# Reading an antibody interface with SdpR

Our target is the bacterial transcriptional repressor SdpR: MNMDNDLIFKALADKSRRTLLDALCARNGQNLNELCEHLSMSRQAVMKHLHILEDANLVVVHWEGREKLHYLNPVPLQETFGRWIAKYERNRLLALDNLKNILEHDKSSSSPKKRK

Our starting binder is an antibody Fv: VH: QVQLVESGGGVVRPGRSLRLSCAASGFTLSDYLMNWVRQAPGKGLEWVAYIGNISGRIYYRDSVKGRFTISRDDSKNTLYLQMNSLRTEDTAVYYCARLGKVIGRRGDPLSVMDVWGLGTTVTVSS VL: DIVMTQSPLSLSVTPGEPASISCRSSQSLLNDYGYTLLDWYLQKPGHSPQLLIYLVSNRASGVPDRFSGSGSGTEYTLKISRVEAEDVGVYYCMQDVSKPKTFGQGTKLEIK

Here is the predicted structure of the unmutated complex.
Amino acid sequence: MNMDNDLIFKALADKSRRTLLDALCARNGQNLNELCEHLSMSRQAVMKHLHILEDANLVVVHWEGREKLHYLNPVPLQETFGRWIAKYERNRLLALDNLKNILEHDKSSSSPKKRK
Amino acid sequence: QVQLVESGGGVVRPGRSLRLSCAASGFTLSDYLMNWVRQAPGKGLEWVAYIGNISGRIYYRDSVKGRFTISRDDSKNTLYLQMNSLRTEDTAVYYCARLGKVIGRRGDPLSVMDVWGLGTTVTVSS
Amino acid sequence: DIVMTQSPLSLSVTPGEPASISCRSSQSLLNDYGYTLLDWYLQKPGHSPQLLIYLVSNRASGVPDRFSGSGSGTEYTLKISRVEAEDVGVYYCMQDVSKPKTFGQGTKLEIK
């Protein structure tokens, strides 16, 4: 297990936190005031949401001067969803490959040369 | 042996332009946030402009916004202030200042204006 | 803009005696993360400014321990326990909680 998937899923299970991630995707490096513009809640509530995103490593912070700037970190998303998508796609690809083998085998064994 | 040296000041008429340079030595300019601060004759200090390093953020005081442009050239280790449409109230000694790194009480990396240049004098008069 | 008001604007001190400079802000200098963003600078005659105290009470490198800073909210104080001849100059407080960064008017310290 590369990361705690529960933290990532819990962090993503909130509309406000997804709004914050979308805002950072559109423009990275925002401070608290700028992030508050995307939500209709108190500054303290936005800070709490940002803390949850930081704990999930979906947001990383960089202090620039005396401002805390927030950046989207897509790595946990890529690792979590990429691995899970690949797992499910592998099963589908194996099923499709089995079907293809059946159809090719039936064609070669049951395909009489005809006349026309 | 960290040092900042400003140049490019002079005497000009209102409406003209000047470009100030701030040459850094003893450190890599691109690793630091930078300010310009000015001081009118016989007056106090007045912050003018800020340039970030990673974020690309630039801030100006309102009275110079649209007329002044802060920039840096990392290959020359030099900070610039392009001053257009100069006014008599822009008359001042101009300092560049480096934002050095300190650790706050809770471990947060913060910054302070720890190194100031020698200053260059700009006089705008008719 | 946050207005910074210093008092006194001028101070004449006998060497060896204490000095105290006040700085008042038009609003709190506490940021969202629990830091109070108030710094002090000294500009000695003929020189550029130098950092003296940062974040209310922390001495910058090379600053003697006779300098101390205190305060919270909107009221801040710089104290010099025993003034020396080298302390002559103009002292500025500065806030950095919001842009534009703003300085007090300065307090000129002279030796009697």

The site centers on two target strands joined by a turn at Gly65 and Arg66. The heavy chain gathers around target Trp63 and Glu64, while the light chain meets Arg66 and nearby helical residues. Numbering is sequential along each chain.

Every structure here is computed, and every verdict on binding comes from those predictions rather than from measurement. Each mutant is built on the best design so far.

## Around the target's turn

We begin with heavy-chain p.Leu33Ile + p.Tyr59Phe and light-chain p.Tyr33Asp + p.Tyr54His. Heavy-chain Leu33 rests on target Glu64, and Tyr59 hydrogen-bonds to Glu67. Light-chain Tyr33 lies against target Met47, Trp63 and Lys68. This mutant is likely to bind about as well as the starting design, which we keep. The new aspartate forms a salt bridge with Lys68, perhaps offsetting the lost Met47 contact and Glu67 hydrogen bond.

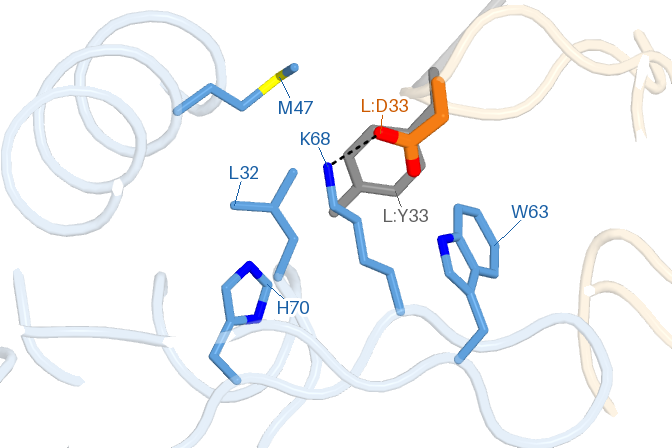
Light-chain p.Tyr33Asp is shown with the old side chain gray, the new one orange, and target residues including Met47, Trp63 and Lys68 blue. Each close-up shows one of several predicted models, with close polar atoms joined by dashes; the description keeps to bonds found in a majority of the models.

Next come heavy-chain p.Tyr59Phe + p.Leu110Lys + p.Ser111Arg and light-chain p.Tyr33Val. Heavy-chain Leu110 and light-chain Tyr33 touch target Trp63, while heavy-chain Ser111 sits against Gly65. Our model suggests that these changes greatly hinder recognition. No reliable complex emerges, so we can only infer that long, positive side chains may fit poorly beside target Arg66.

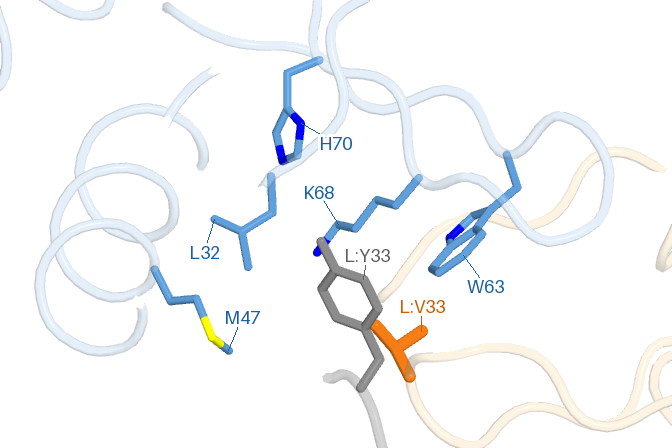
Light-chain p.Tyr33Val appears with target Met47, Trp63 and Lys68.

Now take heavy-chain p.Asn53Asp and light-chain p.Ser98Gly. The asparagine's backbone hydrogen-bonds to target Glu64, and the serine has no lasting contact. When introduced into this binder, the pair has no appreciable effect on predicted binding, and we set it aside. The aspartate gains a hydrogen bond to target His62, possibly balanced by repulsion from Glu64.

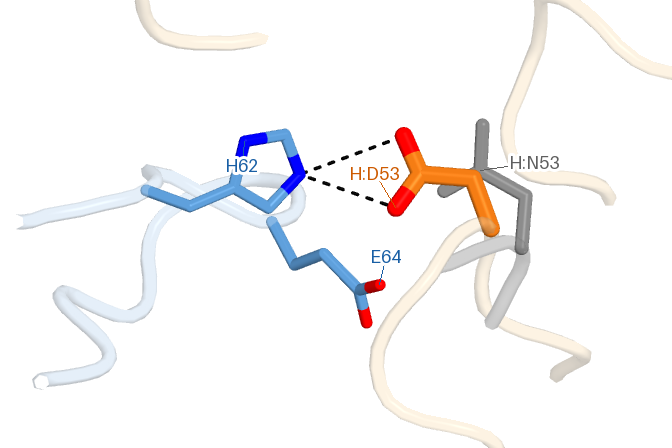
Heavy-chain p.Asn53Asp appears with target His62 and Glu64.

Consider heavy-chain p.Tyr50Phe and light-chain p.Asp96Tyr. The original tyrosine hydrogen-bonds to target Glu64, and the aspartate pairs with Arg66. The thing to know about this mutant is that it weakens the modelled interaction. Phenylalanine lacks the bonding hydroxyl, and the new tyrosine touches Arg66 without a salt bridge. Either loss could matter.

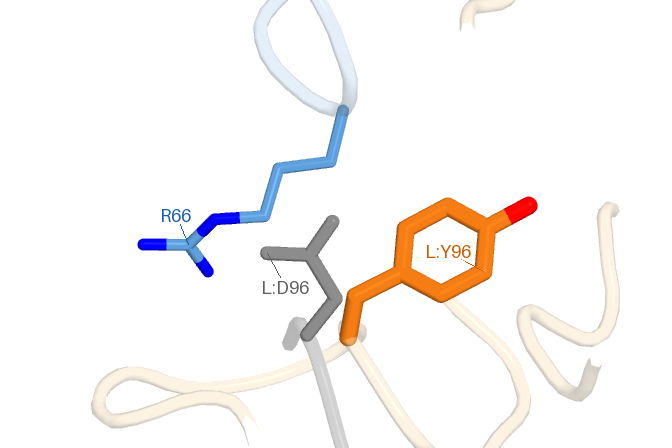
Light-chain p.Asp96Tyr appears with target Arg66.

We move to heavy-chain p.Leu33Arg + p.Ser111Thr and light-chain p.Leu37Val + p.Asp96Gly. The old heavy-chain residues touch target Glu64 and Gly65, and the light-chain pair meets Arg66. With these changes, we likely have a far poorer binder than the best design so far. Its placement is uncertain, though stripping charge and packing from around Arg66 is a plausible cause.

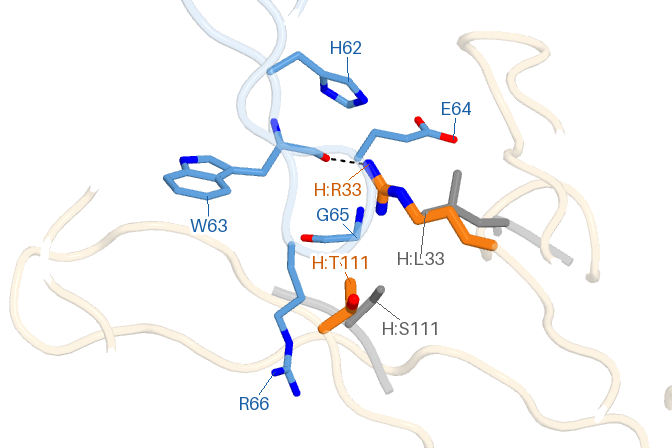
Heavy-chain p.Leu33Arg + p.Ser111Thr appears with target residues His62 through Arg66.

## The helical flanks and the Arg66 pocket

Here are heavy-chain p.Arg57Phe and light-chain p.Tyr33Met. The arginine pairs with target Glu34 and bonds to the Gly29 backbone, while the tyrosine covers Met47, Trp63 and Lys68. Owing to these changes, the complex is expected to weaken. Phenylalanine rests on target Glu64 and Leu69 but cannot replace those polar links. Heavy-chain Asn53 and Ile54 also lose their backbone bonds to Glu64, suggesting that their loop shifts.

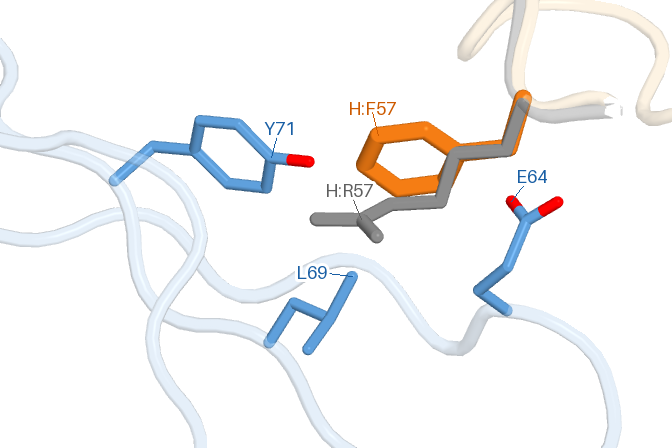
Heavy-chain p.Arg57Phe appears with target Glu64, Leu69 and Tyr71, the old binder overlaid on the new pose.

Now we combine heavy-chain p.Leu33Tyr + p.Ser111Ile with light-chain p.Leu37Asp + p.Leu55Glu. The heavy-chain positions face target Glu64 and Gly65. Light-chain Leu37 leans on target Arg66, which Leu55 only grazes. This mutant is likely to bind far less avidly than the best design so far. With no dependable structure, crowding at the turn is only a guess, but adding acids near Arg66 does not rescue the combination.

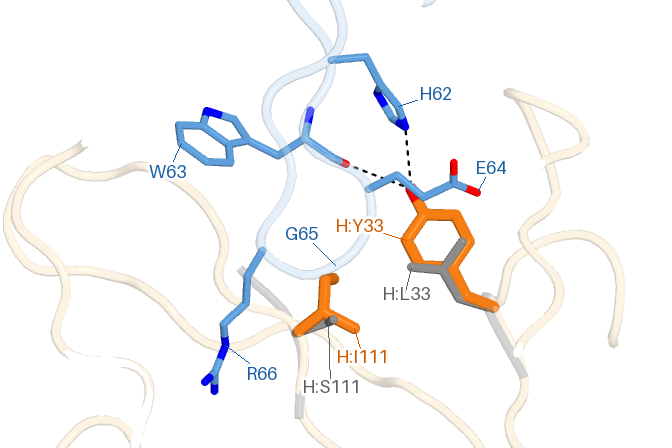
Heavy-chain p.Leu33Tyr + p.Ser111Ile appears with target residues His62 through Arg66.

Take heavy-chain p.Leu33Met and light-chain p.Tyr33Ile + p.Asp39Arg + p.Leu55Phe. Among the old residues, light-chain Asp39 forms a salt bridge with target Arg66. Our model suggests that this set severely hinders recognition. The binder finds no convincing position, perhaps because a positive charge now confronts Arg66.

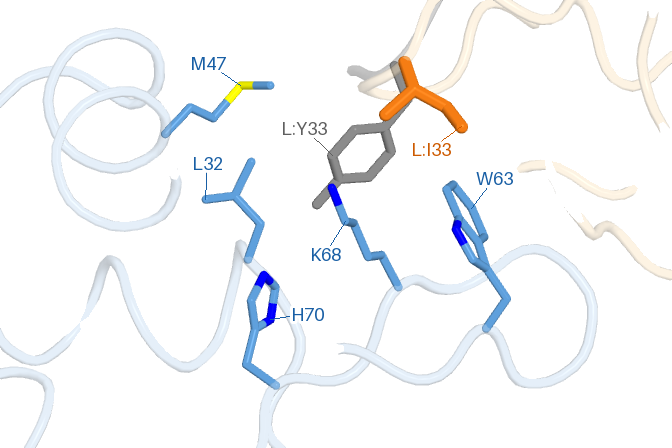
Light-chain p.Tyr33Ile, overlaid on the earlier design's pose, appears with target Met47, Trp63 and Lys68.

Next are heavy-chain p.Asn53Gly and light-chain p.Asp32Ser + p.Tyr33Phe + p.Leu37Val. Light-chain Asp32 pairs with target Arg43 and touches Leu32 and Met47. The other old residues meet target Glu64, Trp63 and Arg66. When introduced together, these changes sharply impair predicted binding. The geometry is unresolved, although losing Arg43's partner and loosening a loop with glycine could both contribute.

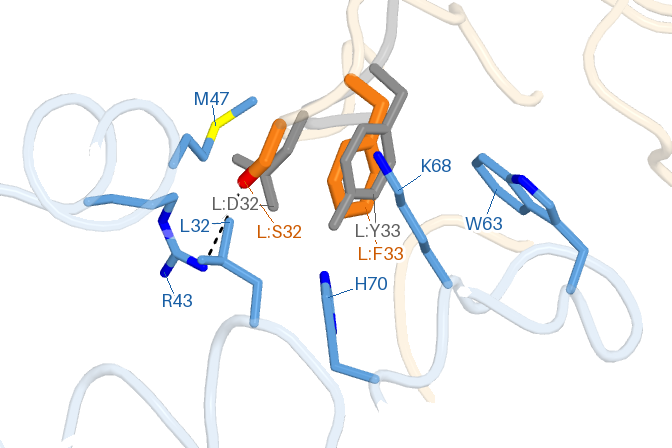
Light-chain p.Asp32Ser + p.Tyr33Phe appears with target Arg43, Met47 and Trp63.

## The Glu64 and Gly65 surface

We turn to heavy-chain p.Leu33Ser + p.Asn53Asp and light-chain p.Val56Ala + p.Ser98Gly. The old heavy-chain residues contact target Glu64, while the light-chain pair makes no steady contact. The thing to know here is that the predicted interaction strengthens, so all four changes carry forward.

Heavy-chain Asp53 again bonds to target His62, and the small Ser33 only brushes Glu64 and Gly65. Heavy-chain Ser111 gains hydrogen bonds to the Gly65 backbone, and Tyr59 settles against target Glu67. The aspartate and glycine changes were neutral together earlier, so the gain probably needs at least one of the others. Perhaps the smaller side chain at heavy-chain position 33 lets the turn seat better.

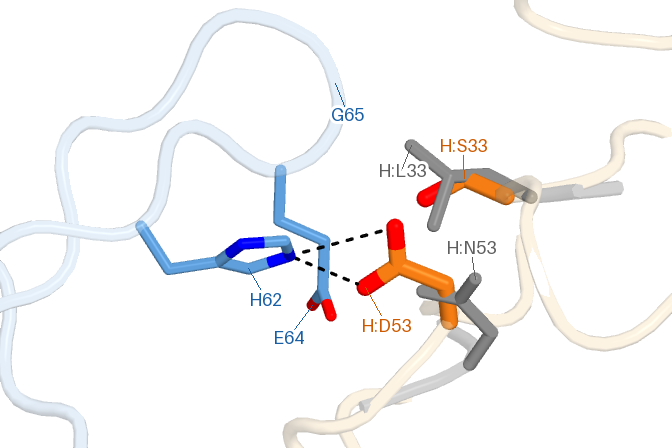
Heavy-chain p.Leu33Ser + p.Asn53Asp appears with target His62, Glu64 and Gly65.

On that background come heavy-chain p.Tyr50His + p.Ser55Leu and light-chain p.Asn31Trp + p.Leu55Ile. Heavy-chain Ser55 holds target Glu64 through both backbone and hydroxyl, while the others make little contact. The verdict: likely a much poorer binder than the best design so far. The new leucine reaches target Leu69 and Tyr71, and the tryptophan reaches Trp63 and Arg66. That packing apparently cannot repay the loss of the hydroxyl's bond and of heavy-chain Asp53's bond to target His62.

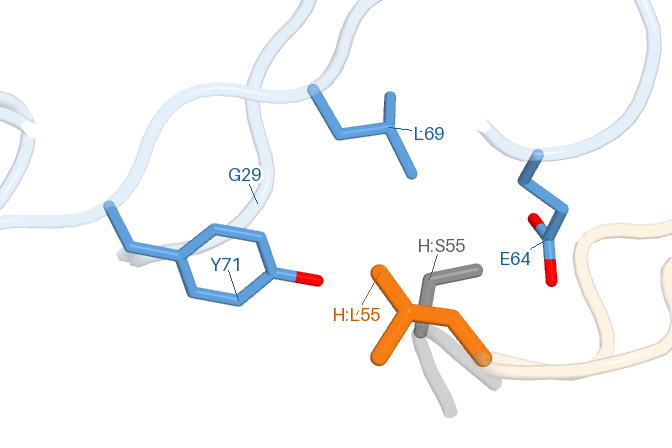
Heavy-chain p.Ser55Leu appears with target Glu64, Leu69 and Tyr71.

Consider heavy-chain p.Ile54Gln + p.Ser111Thr. The isoleucine contacts target His62 and Glu64, and the serine bonds to Gly65 and Arg66. Owing to this pair, the modelled complex weakens. Glutamine keeps the old contacts, but threonine loses the backbone-to-backbone bond with Gly65, and heavy-chain Tyr59 loses its packing against target Glu67. Threonine's extra methyl may crowd the turn, though the glutamine could share responsibility.

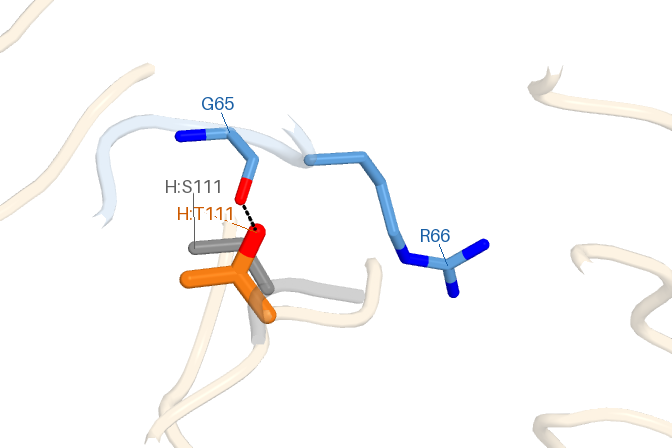
Heavy-chain p.Ser111Thr appears with target Gly65 and Arg66.

## The charged contacts and surrounding loops

Now come heavy-chain p.Tyr50His + p.Val112Asp and light-chain p.Asp39Glu + p.Asp96Gln. The heavy-chain residues only skim the target. Light-chain Asp39 pairs with target Arg66, and Asp96 lies against it. This mutant is likely to bind far less avidly than the best design so far. Of the new residues, only glutamine stays in contact. Glutamate keeps the charge yet loses the salt bridge, suggesting that geometry matters too.

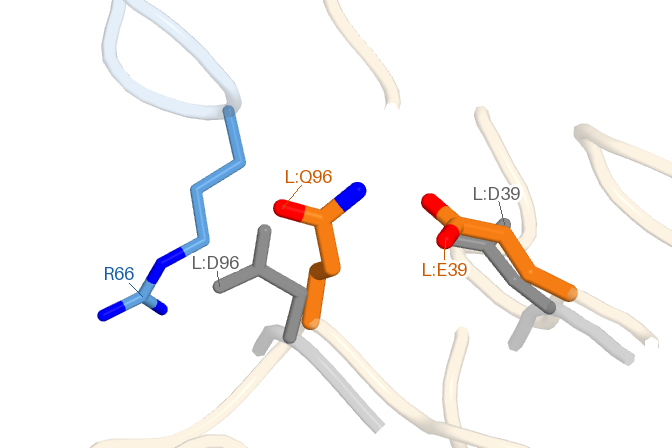
Light-chain p.Asp39Glu + p.Asp96Gln appears with target Arg66.

Take heavy-chain p.Arg57Asn + p.Asp108Tyr + p.Pro109Leu and light-chain p.Asp96Glu. Heavy-chain Arg57 now bridges target Glu34 and Glu67, while Asp108 and Pro109 rest on Trp63. Light-chain Asp96 touches target Arg66. Our model suggests that these changes strongly hinder recognition. No trustworthy arrangement results, but short, neutral asparagine cannot supply arginine's salt bridges, and packing at Trp63 may also suffer.

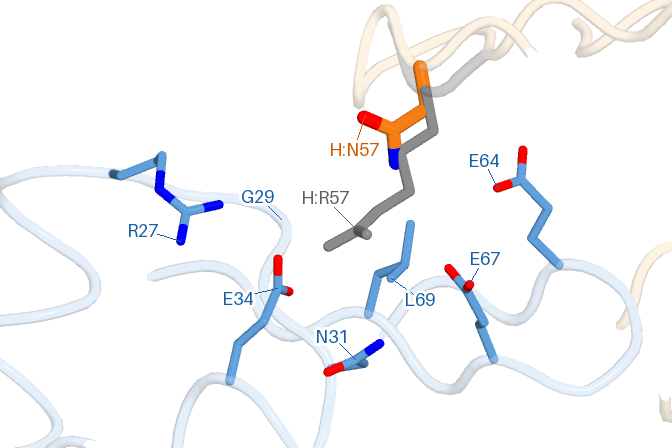
Heavy-chain p.Arg57Asn appears with target Gly29, Glu34, Glu67 and Leu69.

Here are heavy-chain p.Gly100Gln and light-chain p.Pro100Ser, in CDR-H3 and CDR-L3. Neither old residue consistently touches the target. When introduced into this binder, the pair improves predicted binding, and both changes carry forward. Neither new residue makes steady contact either, so the contacts do not explain the gain. An effect on loop shape is possible.

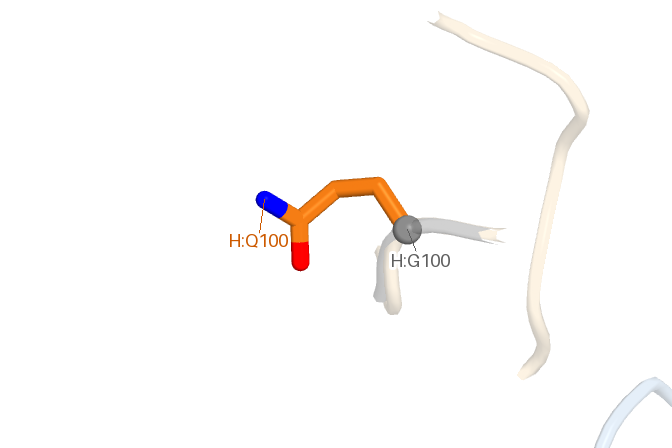
Heavy-chain p.Gly100Gln appears with no target residue close enough to draw.

Next are heavy-chain p.Ile54Leu + p.Ser55Ile and light-chain p.Tyr33Phe + p.Asp96Glu. The old heavy-chain pair bonds to target Glu64, the tyrosine covers Trp63 and its neighbors, and the aspartate pairs with Arg66. The thing to know about this set is that it greatly weakens the computed interaction. The Arg66 salt bridge survives, and the new leucine, isoleucine and phenylalanine add packing. However, the serine hydroxyl's bond disappears, and heavy-chain Asp53 again lets go of target His62. Bulk at heavy-chain position 55 may disturb this polar network.

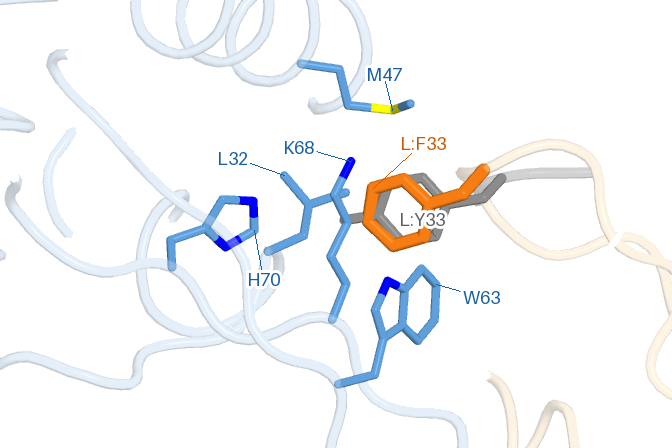
Light-chain p.Tyr33Phe appears with target Leu32, Met47, Trp63 and Lys68.

## The whole interface

The best design overall carries heavy-chain p.Leu33Ser + p.Asn53Asp + p.Gly100Gln and light-chain p.Val56Ala + p.Ser98Gly + p.Pro100Ser. It is predicted to bind far better than the start, with a confidently modelled interface.

Here is its sequence: VH: QVQLVESGGGVVRPGRSLRLSCAASGFTLSDYSMNWVRQAPGKGLEWVAYIGDISGRIYYRDSVKGRFTISRDDSKNTLYLQMNSLRTEDTAVYYCARLQKVIGRRGDPLSVMDVWGLGTTVTVSS VL: DIVMTQSPLSLSVTPGEPASISCRSSQSLLNDYGYTLLDWYLQKPGHSPQLLIYLASNRASGVPDRFSGSGSGTEYTLKISRVEAEDVGVYYCMQDVGKSKTFGQGTKLEIK

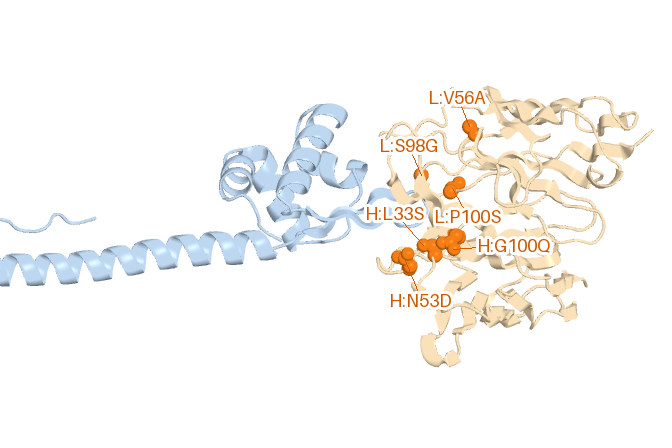
The whole final complex shows the target in pale blue, the binder in pale orange, and side chains that differ from the start as orange spheres.

So what does SdpR want? Because the changes come in groups, preferences at single positions remain inferences. Around target Glu64, the predictions favor backbone hydrogen bonds from heavy-chain positions 53 to 55, with a small hydroxyl side chain at 55. They favor a long, positive heavy-chain Arg57 for target Glu34 and Glu67, and a compact heavy-chain Ser111 against Gly65.

For target Arg66, they favor short acids at light-chain positions 39 and 96, with leucines packed alongside. Light-chain Asp32 likewise answers target Arg43. Heavy-chain residues 108 to 110 and light-chain Tyr33 cover target Trp63, although one mutant tolerates aspartate in place of that tyrosine.

The predictions argue against crowding the turn, removing charge partners, or trading hydrogen bonds for hydrophobic bulk. They favor keeping this polar core intact and adjusting the residues at its edges and behind it.